# Designing a minibinder against a Bacillaceae response regulator

This site poses a problem of mixed chemistry: greasy side chains lie next to acidic and basic ones, so a binder must cover hydrophobic surface without stranding charges away from water. The target is a response regulator from Bacillaceae, possibly just one domain of it, and the binder has 64 residues. All structures and outcomes here are model predictions, untested by experiment.

Target sequence: MGKKMMYIVDDQMGIRFLLKEIILDAGYEVKEFENGQDMLKECETGQPAFVFVDYNMPFMNGRQVAEELEKRFGEETGVCIMSGFTIQETDLKETPSNVKKFLEKPFDVAEIKSLLKQHVSQDVQ

Starting binder: PPTPDAEVERLTDLMMAAMAKYAPHAPPYAGMSDEEKRAELRRFIRDTNNAGWIERQTRDLLDR

A model of the two together, with the target as the first chain:
């Protein structure tokens, strides 16, 4: 019975480091990615339990990443989209169904842990 | 207001210490020189522009 695997997609090392340590402390495993394309390539051979993805990334933004994850896994893999600013209403209206939370940076440890408890199954039994 | 340069450097040092404690098991950090890591951390600290939050999170890691 292995720990659940979480993916982090953000081009900023500082964010990935801090978020990774929060998730590890919560009892999960983590893989980090600098962009959505590399993360989606990893999804060819595995499925994460949950994905944290930055909204504002070049080439493939967080909504586009969530769309690709929805095509592959439906709602089985939940997504949290992170942003350093308010996401516009039009982007919210076309949000894929697998997006469970929009999280503003800087985030609170309690928010991350609550989100994981709410949207990630800790028991497979 | 923007985080002063001296505070950016201090927070960079603090984050480098935290990263060293949780050391080299962290791809994609593998292969980065200390100077490359510092450059990325400075960018993160300036972009986030919330020195208090960065220090709090980093000290939590150092104290574990």
């Amino acid at each position: 019975m292995g720990k659940k695997m979480m993916y982090i997609v953000d081009d900023q090392m500082g964010i990935r480091f801090l978020l990774k340590e929060i998730i590890l402390d919560a009892g999960y495993e983590v893989k980090e990615f600098e962009n959505g394309q590399d993360m989606l390539k990893e999804c060819e051979t595995g499925q994460p339990a949950f994905v944290f993805v930055d909204y504002n990334m070049p080439f493939m933004n967080g909504r586009q990443v969530a769309e690709e994850l929805e095509k592959r896994f439906g709602e089985e893999t939940g997504v949290c989209i992170m942003s350093g600013f308010t996401i516009q209403e039009t982007d919210l209206k076309e949000t894929p169904s697998n997006v469970k939370k929009f999280l503003e940076k800087p985030f609170d440890v309690a928010e991350i842990k609550s989100l994981l408890k709410q949207h990630v199954s800790q028991d497979v039994q | 207001p923007p985080t002063p340069d001296a505070e950016v450097e201090r927070l960079t040092d603090l984050m480098m210490a935290a990263m060293a404690k949780y050391a080299p098991h962290a791809p994609p950090y593998a292969g980065m020189s200390d100077e490359e890591k510092r450059a990325e951390l400075r960018r993160f600290i300036r972009d986030t522009n919330n020195a208090g939050w960065i220090e709090r999170q980093t000290r939590d890691l150092l104290d574990r």

Each round adds mutations to the best binder so far, called the template, and is judged against it.

## The aromatic contacts and the C-terminus

Round 1 combines Y29F, F44Y, W53I and Q57L, which, per the model, probably impair recognition severely. No reliable pose emerges. In the template, binder Tyr29 hydrogen-bonds to target Glu32 and the Phe17 backbone, while binder Phe44, Trp53 and Gln57 gather around target Leu18. The set removes one hydroxyl, adds another at a greasy contact and gives up the large indole; any of these could be responsible.

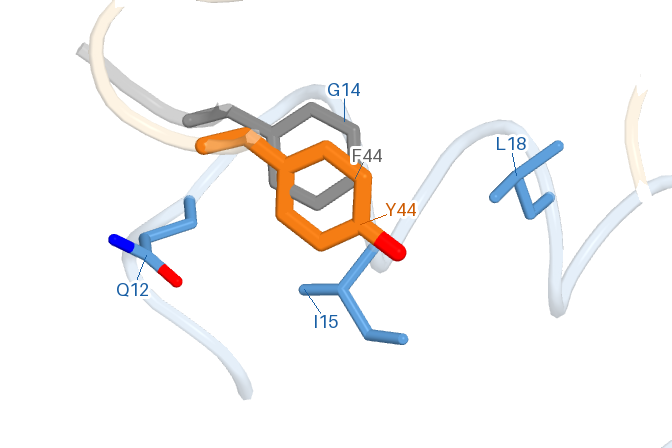
F44Y near target Gln12, Gly14, Ile15 and Leu18, with the old side chain gray, the new one orange and target residues blue. In every panel, a dashed line is a polar contact in that particular model; the text goes by what most predictions agree on, which may be fewer bonds.

In round 2, P27S with R64D is predicted to hinder binding, and the placement becomes uncertain. Binder Pro27 has no steady target contact, but Arg64 forms a salt bridge with target Asp25. Facing that acid with another is the likelier cause.

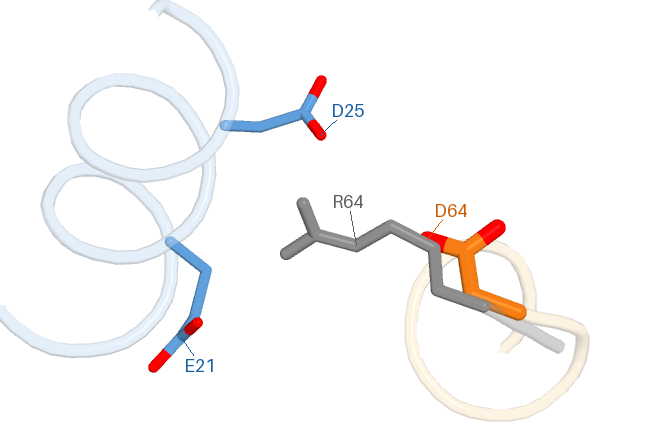
R64D beside target Glu21 and Asp25.

Round 3 brings Y22F and T48M, and the pair outperforms the template in the prediction. Binder residue 22, in a loop, keeps its contact with target Glu21 but leaves Phe17. On helix 3, Met48 reaches target Ile15, Lys105 and Pro106, where threonine made no steady contact. That added packing is a plausible benefit, though neither mutation is tested alone. Both enter the template.

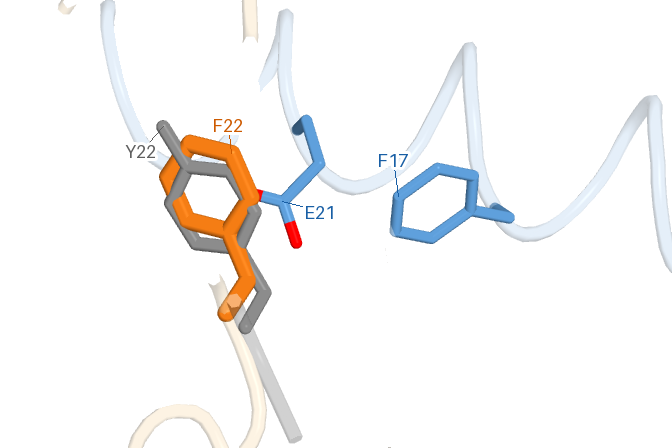
Y22F beside target Phe17 and Glu21.

Round 4's R64L variant shows reduced predicted binding. Leucine cannot replace the salt bridge to target Asp25 and finds no lasting contact of its own, suggesting that this position needs its charge.

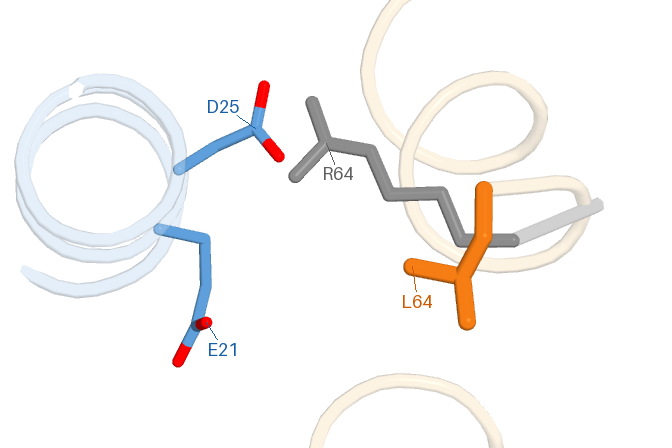
R64L beside target Glu21 and Asp25.

## Helix 3 and the residues around it

In round 5, the model says M19Q, P28K, E40L and R43K greatly weaken the interface, leaving no dependable pose. Binder Met19 had packed against target Met13 and Phe17, Pro28 against Glu32, and Glu40 against Met13, while Arg43 hydrogen-bonded to the target's Asp11 backbone. A polar amide at 19 may suit its greasy neighbours poorly, but the effects cannot be separated.

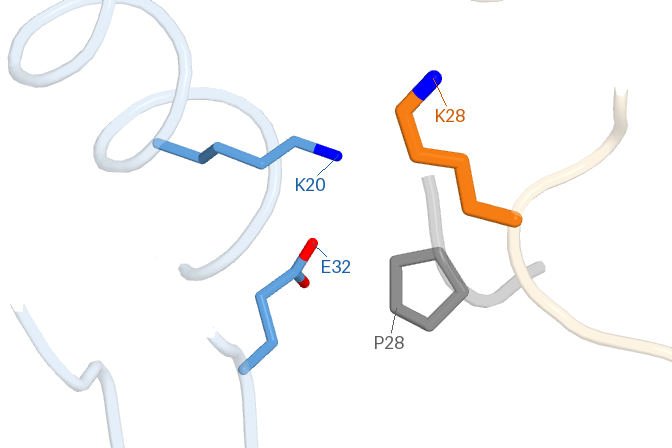
P28K near target Lys20 and Glu32, with the variant laid onto the earlier design's pose.

Round 6 introduces F22L, R43E, F44R and D47K, which probably damage recognition badly; the model cannot place the binder with confidence. Binder Phe44 had covered target Gly14, Ile15 and Leu18, an unwelcoming spot for arginine's charge. Charges also reverse at binder 43 and 47, formerly hydrogen-bonded to target Asp11 and Gln12.

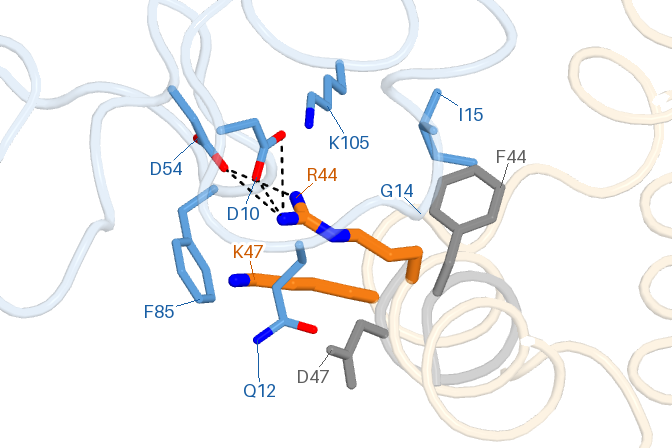
F44R and D47K, with target residues including Gln12, Gly14, Ile15 and Lys105.

For round 7, M19Q, Y29F, K37L and E40A are expected to hinder binding heavily, again without a trustworthy pose. All four binder positions had touched target Met13, and Phe29 lacks the hydroxyl that bonded to target Glu32. Their combined effect may undo the enclosure around that methionine.

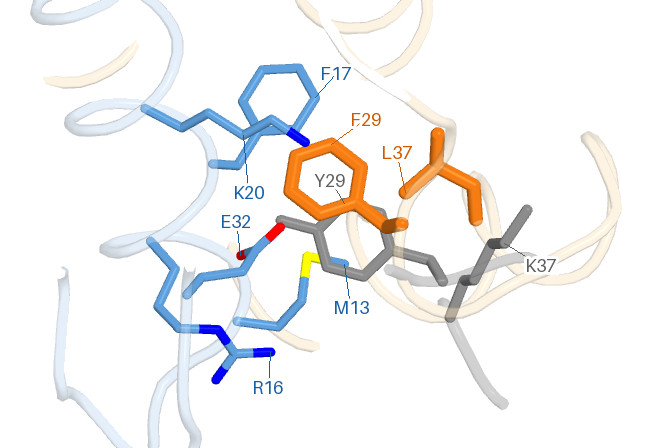
Y29F and K37L near target Met13, Arg16, Phe17, Lys20 and Glu32.

## The approach to helix 2 and the polar rim

Round 8 makes A23P, which ranks above the template in the model. Neither side chain holds a target contact, but binder Phe22 now meets target Phe17, Pro28 meets Glu34, and Tyr29 packs against Glu32. Proline restricts the backbone and often suits the start of a helix, so it may steady these neighbours from the head of helix 2. Pro23 is carried forward.

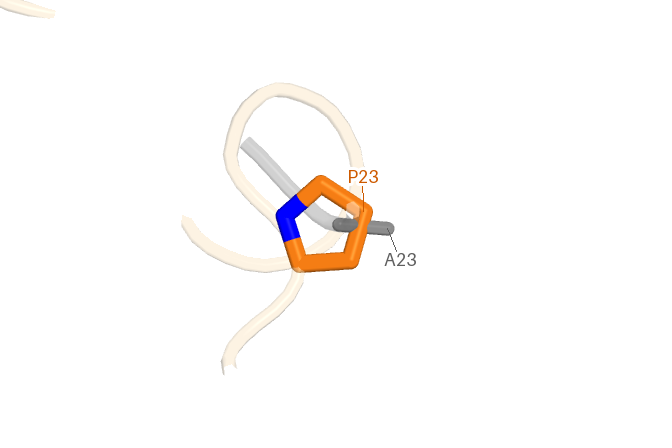
A23P, with no target residue close enough to draw.

Round 9's variant, F22M, K37R, D47E and N50R, shows sharply reduced predicted binding. Binder Met22 and Arg37 retain their predecessors' partners, and Arg50 settles against target Pro106. However, the longer Glu47 only grazes target Gln12, losing aspartate's hydrogen bond. Binder Phe44 trades target Leu18 for Gln12, and Tyr29 stops packing on target Glu32. These losses may outweigh the gains.

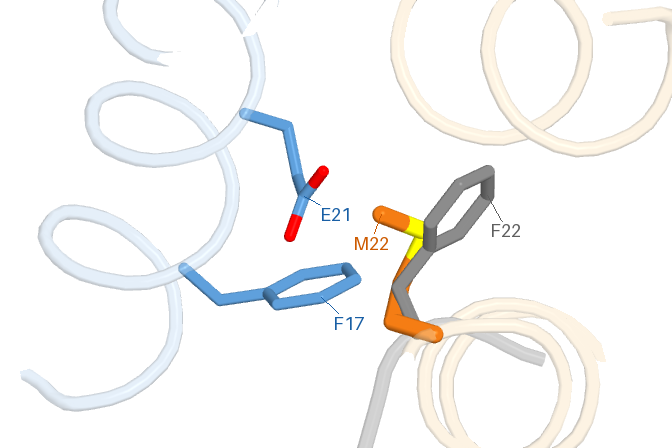
F22M beside target Phe17 and Glu21.

In round 10, the model says A18V, F22V, L41A and L61M weaken the interface drastically, and no convincing pose remains. Binder positions 18, 22 and 61 had bordered target Phe17, and Leu41 lay against target Met13. All the replacements are hydrophobic, so size and shape presumably matter too.

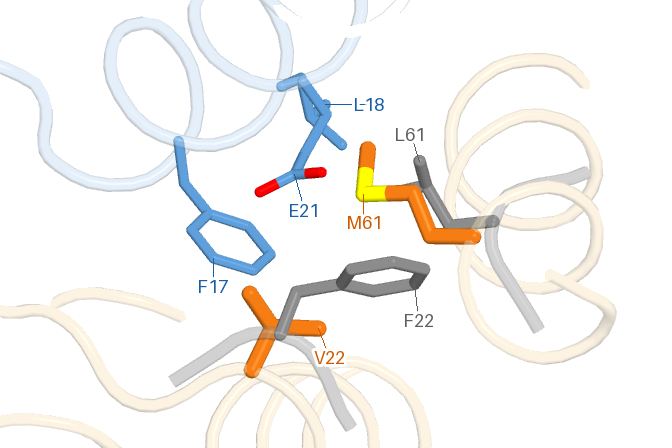
L61M and F22V near target Phe17, Leu18 and Glu21.

Round 11 pairs K37L with E40Q, which, per the model, probably impairs recognition. Both still touch target Met13, but binder Met32 loses it. Binder Asp47 also loses its hydrogen bond to target Gln12, which Phe44 now contacts. Lys37 and Glu40 sit about a helical turn apart, so their opposite charges may have helped steady helix 3.

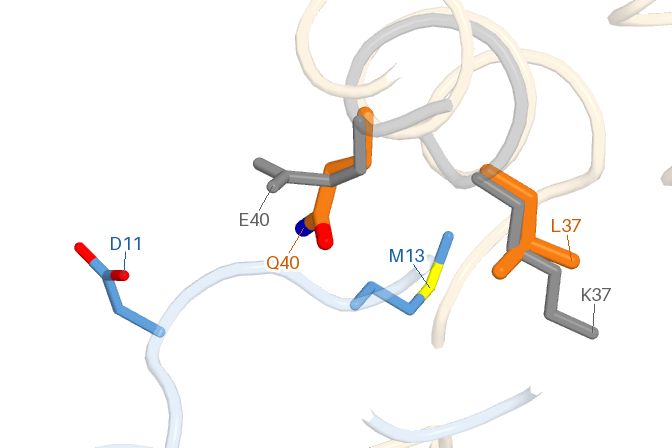
E40Q and K37L near target Asp11 and Met13.

In round 12, F22N is predicted to hinder binding. The smaller, polar asparagine still meets target Phe17 but no longer Glu21, and binder Arg64 stops packing against target Asp25. The ring may help support this edge of the interface.

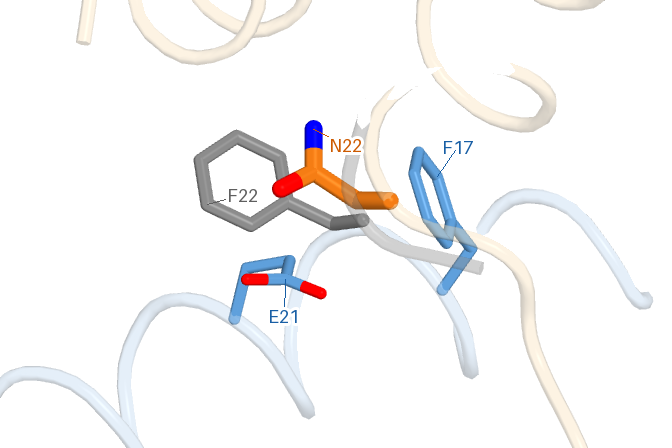
F22N beside target Phe17 and Glu21.

Round 13 tries R64K, whose predicted standing roughly matches the template's. Lysine gives up arginine's packing against target Asp25 but preserves the salt bridge. Together with the leucine and aspartate results, this points to positive charge as the useful feature. The template keeps Arg64.

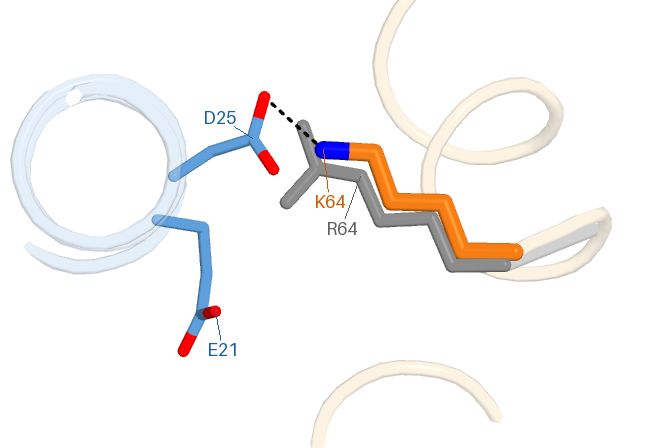
R64K beside target Glu21 and Asp25.

## The surroundings of target Met13

The round 14 variant, M19H with M32N, shows much poorer predicted binding and no reliable pose. Both binder methionines had rested on target Met13, with Met19 also meeting target Phe17. Polar replacements probably cover these nonpolar side chains less well.

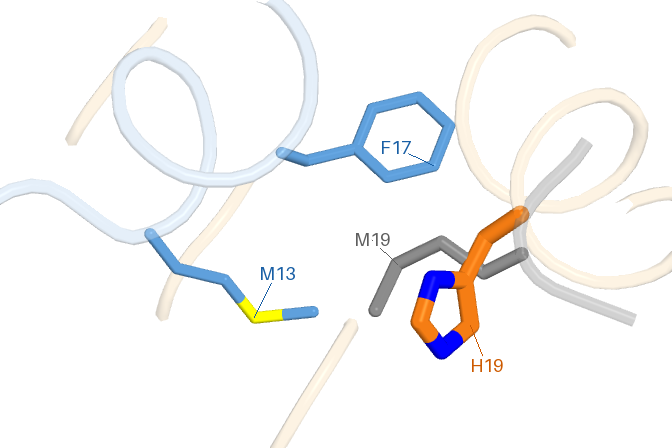
M19H beside target Met13 and Phe17.

In round 15, the model says L41E severely weakens the interface, to the point that placement is uncertain. Binder Leu41 had packed against target Met13, and a carboxylate there would probably shed water without gaining a charged partner. Here the loss can be assigned to a single position.

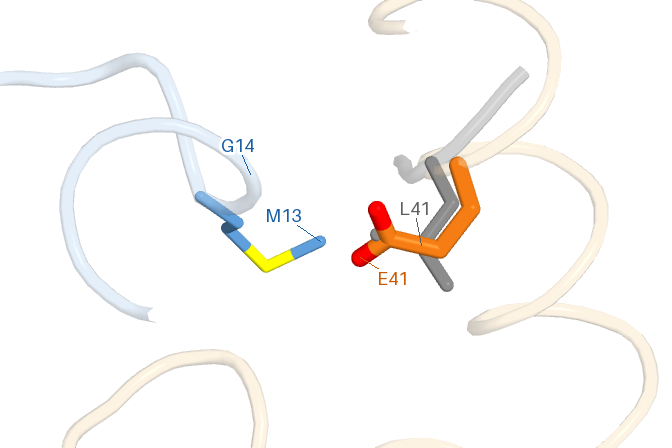
L41E beside target Met13 and Gly14.

Round 16 combines E40M and T58Q, which probably impair recognition greatly, as the model finds no dependable pose. Binder Glu40 had touched target Met13, while Thr58, on helix 4, only brushed target Leu18. A greasier neighbour for Met13 sounds reasonable, and the contacts do not explain the size of the drop.

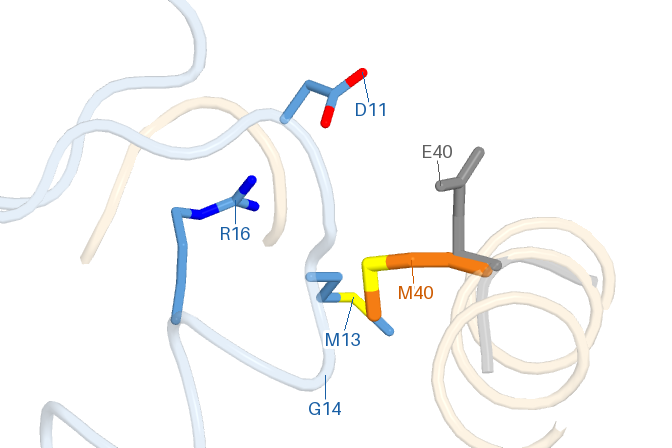
E40M near target Asp11, Met13, Gly14 and Arg16, with the variant laid onto the earlier design's pose.

## Helix 2 and the target's charged edge

In round 17, T3I, P24E, P27E and R46E are predicted to help binding. None of the new side chains contacts the target steadily. Instead, binder His25 now packs against and hydrogen-bonds to target Glu21, and makes a backbone hydrogen bond with target Lys20. Binder Phe22 leaves the interface, and Pro28 loosens from target Glu32. Replacing the prolines may let helix 2 settle differently, though no mutation can be singled out. All four join the template.

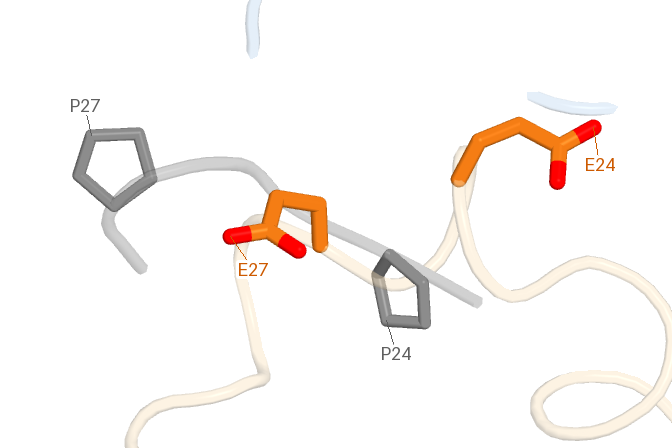
P24E and P27E, with the old binder laid onto the new pose and no target residue close enough to draw.

Round 18's set, P28M, K37F, E40K and L41K, falls far below the template in the prediction and yields no credible pose. Binder Pro28 only skimmed target Lys20 and Glu32, but the other positions all lined target Met13. Lys41 again puts a charge in leucine's place, a likely contributor.

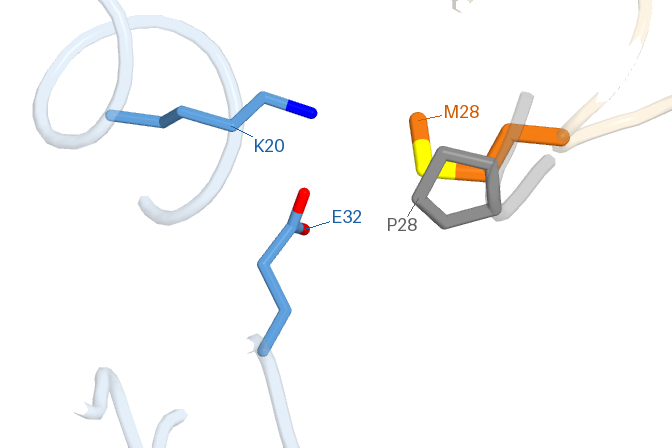
P28M near target Lys20 and Glu32, with the variant laid onto the earlier design's pose.

The round 19 variant, M15F, F22H, Y29D and Q57F, shows greatly reduced predicted binding, and its pose shifts. Binder Phe15 adds target Phe17 to its Leu18 contact, His22 hydrogen-bonds to target Glu21, and Phe57 leaves target Leu18 for Pro106 and Phe107. Binder Asp29 forms a salt bridge with target Arg16, but loses tyrosine's contacts with Phe17 and Glu32 and sits near the like-charged Glu34. Binder His25 and Asp47 lose their hydrogen bonds to target Glu21 and Gln12. The new contacts apparently fail to repay these losses.

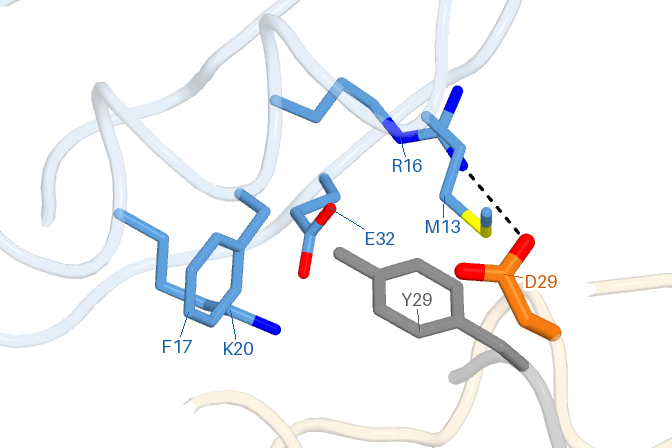
Y29D near target Met13, Arg16, Phe17, Lys20 and Glu32.

## What this target wants from a binder

The best design is the round 17 template, carrying T3I, Y22F, A23P, P24E, P27E, R46E and T48M. It is predicted to bind far better than the start, with a confidently modelled interface.

Final binder: PPIPDAEVERLTDLMMAAMAKFPEHAEPYAGMSDEEKRAELRRFIEDMNNAGWIERQTRDLLDR

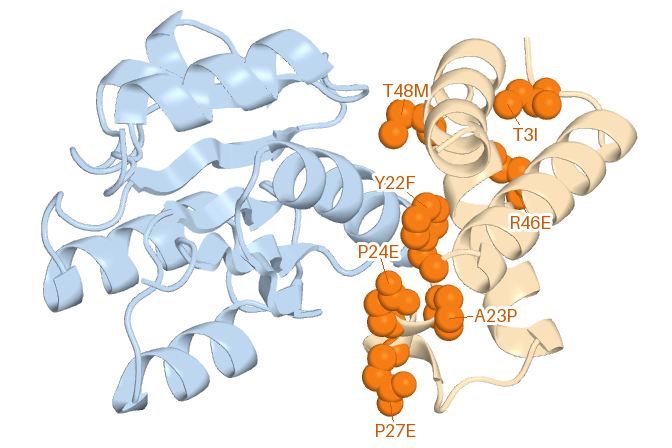
The whole final complex, with the target pale blue, the binder pale orange and side chains that differ from the start as orange spheres.

The predictions favor a hydrophobic centre. Binder Met19, Tyr29, Met32 and Leu41 surround target Met13, flanked by the long, charged Lys37 and Glu40. Binder Met15, Ala18, Phe44, Trp53 and Leu61 cover target Phe17 and Leu18, and Met48 extends the packing to target Lys105 and Pro106.

Around that centre, they favor matched polar partners: binder Tyr29 for target Glu32, His25 for Glu21, Asp47 for Gln12, and arginine or lysine at 64 for Asp25. Binder Pro23 appears to help indirectly.

They disfavor charge at binder position 41, loss of the positive charge at 64 and, in the template tested, asparagine at 22. Polar replacements for binder Met19 and Met32, and changes to the Phe44 and Trp53 rings, also look risky, though that evidence comes only from combined mutations.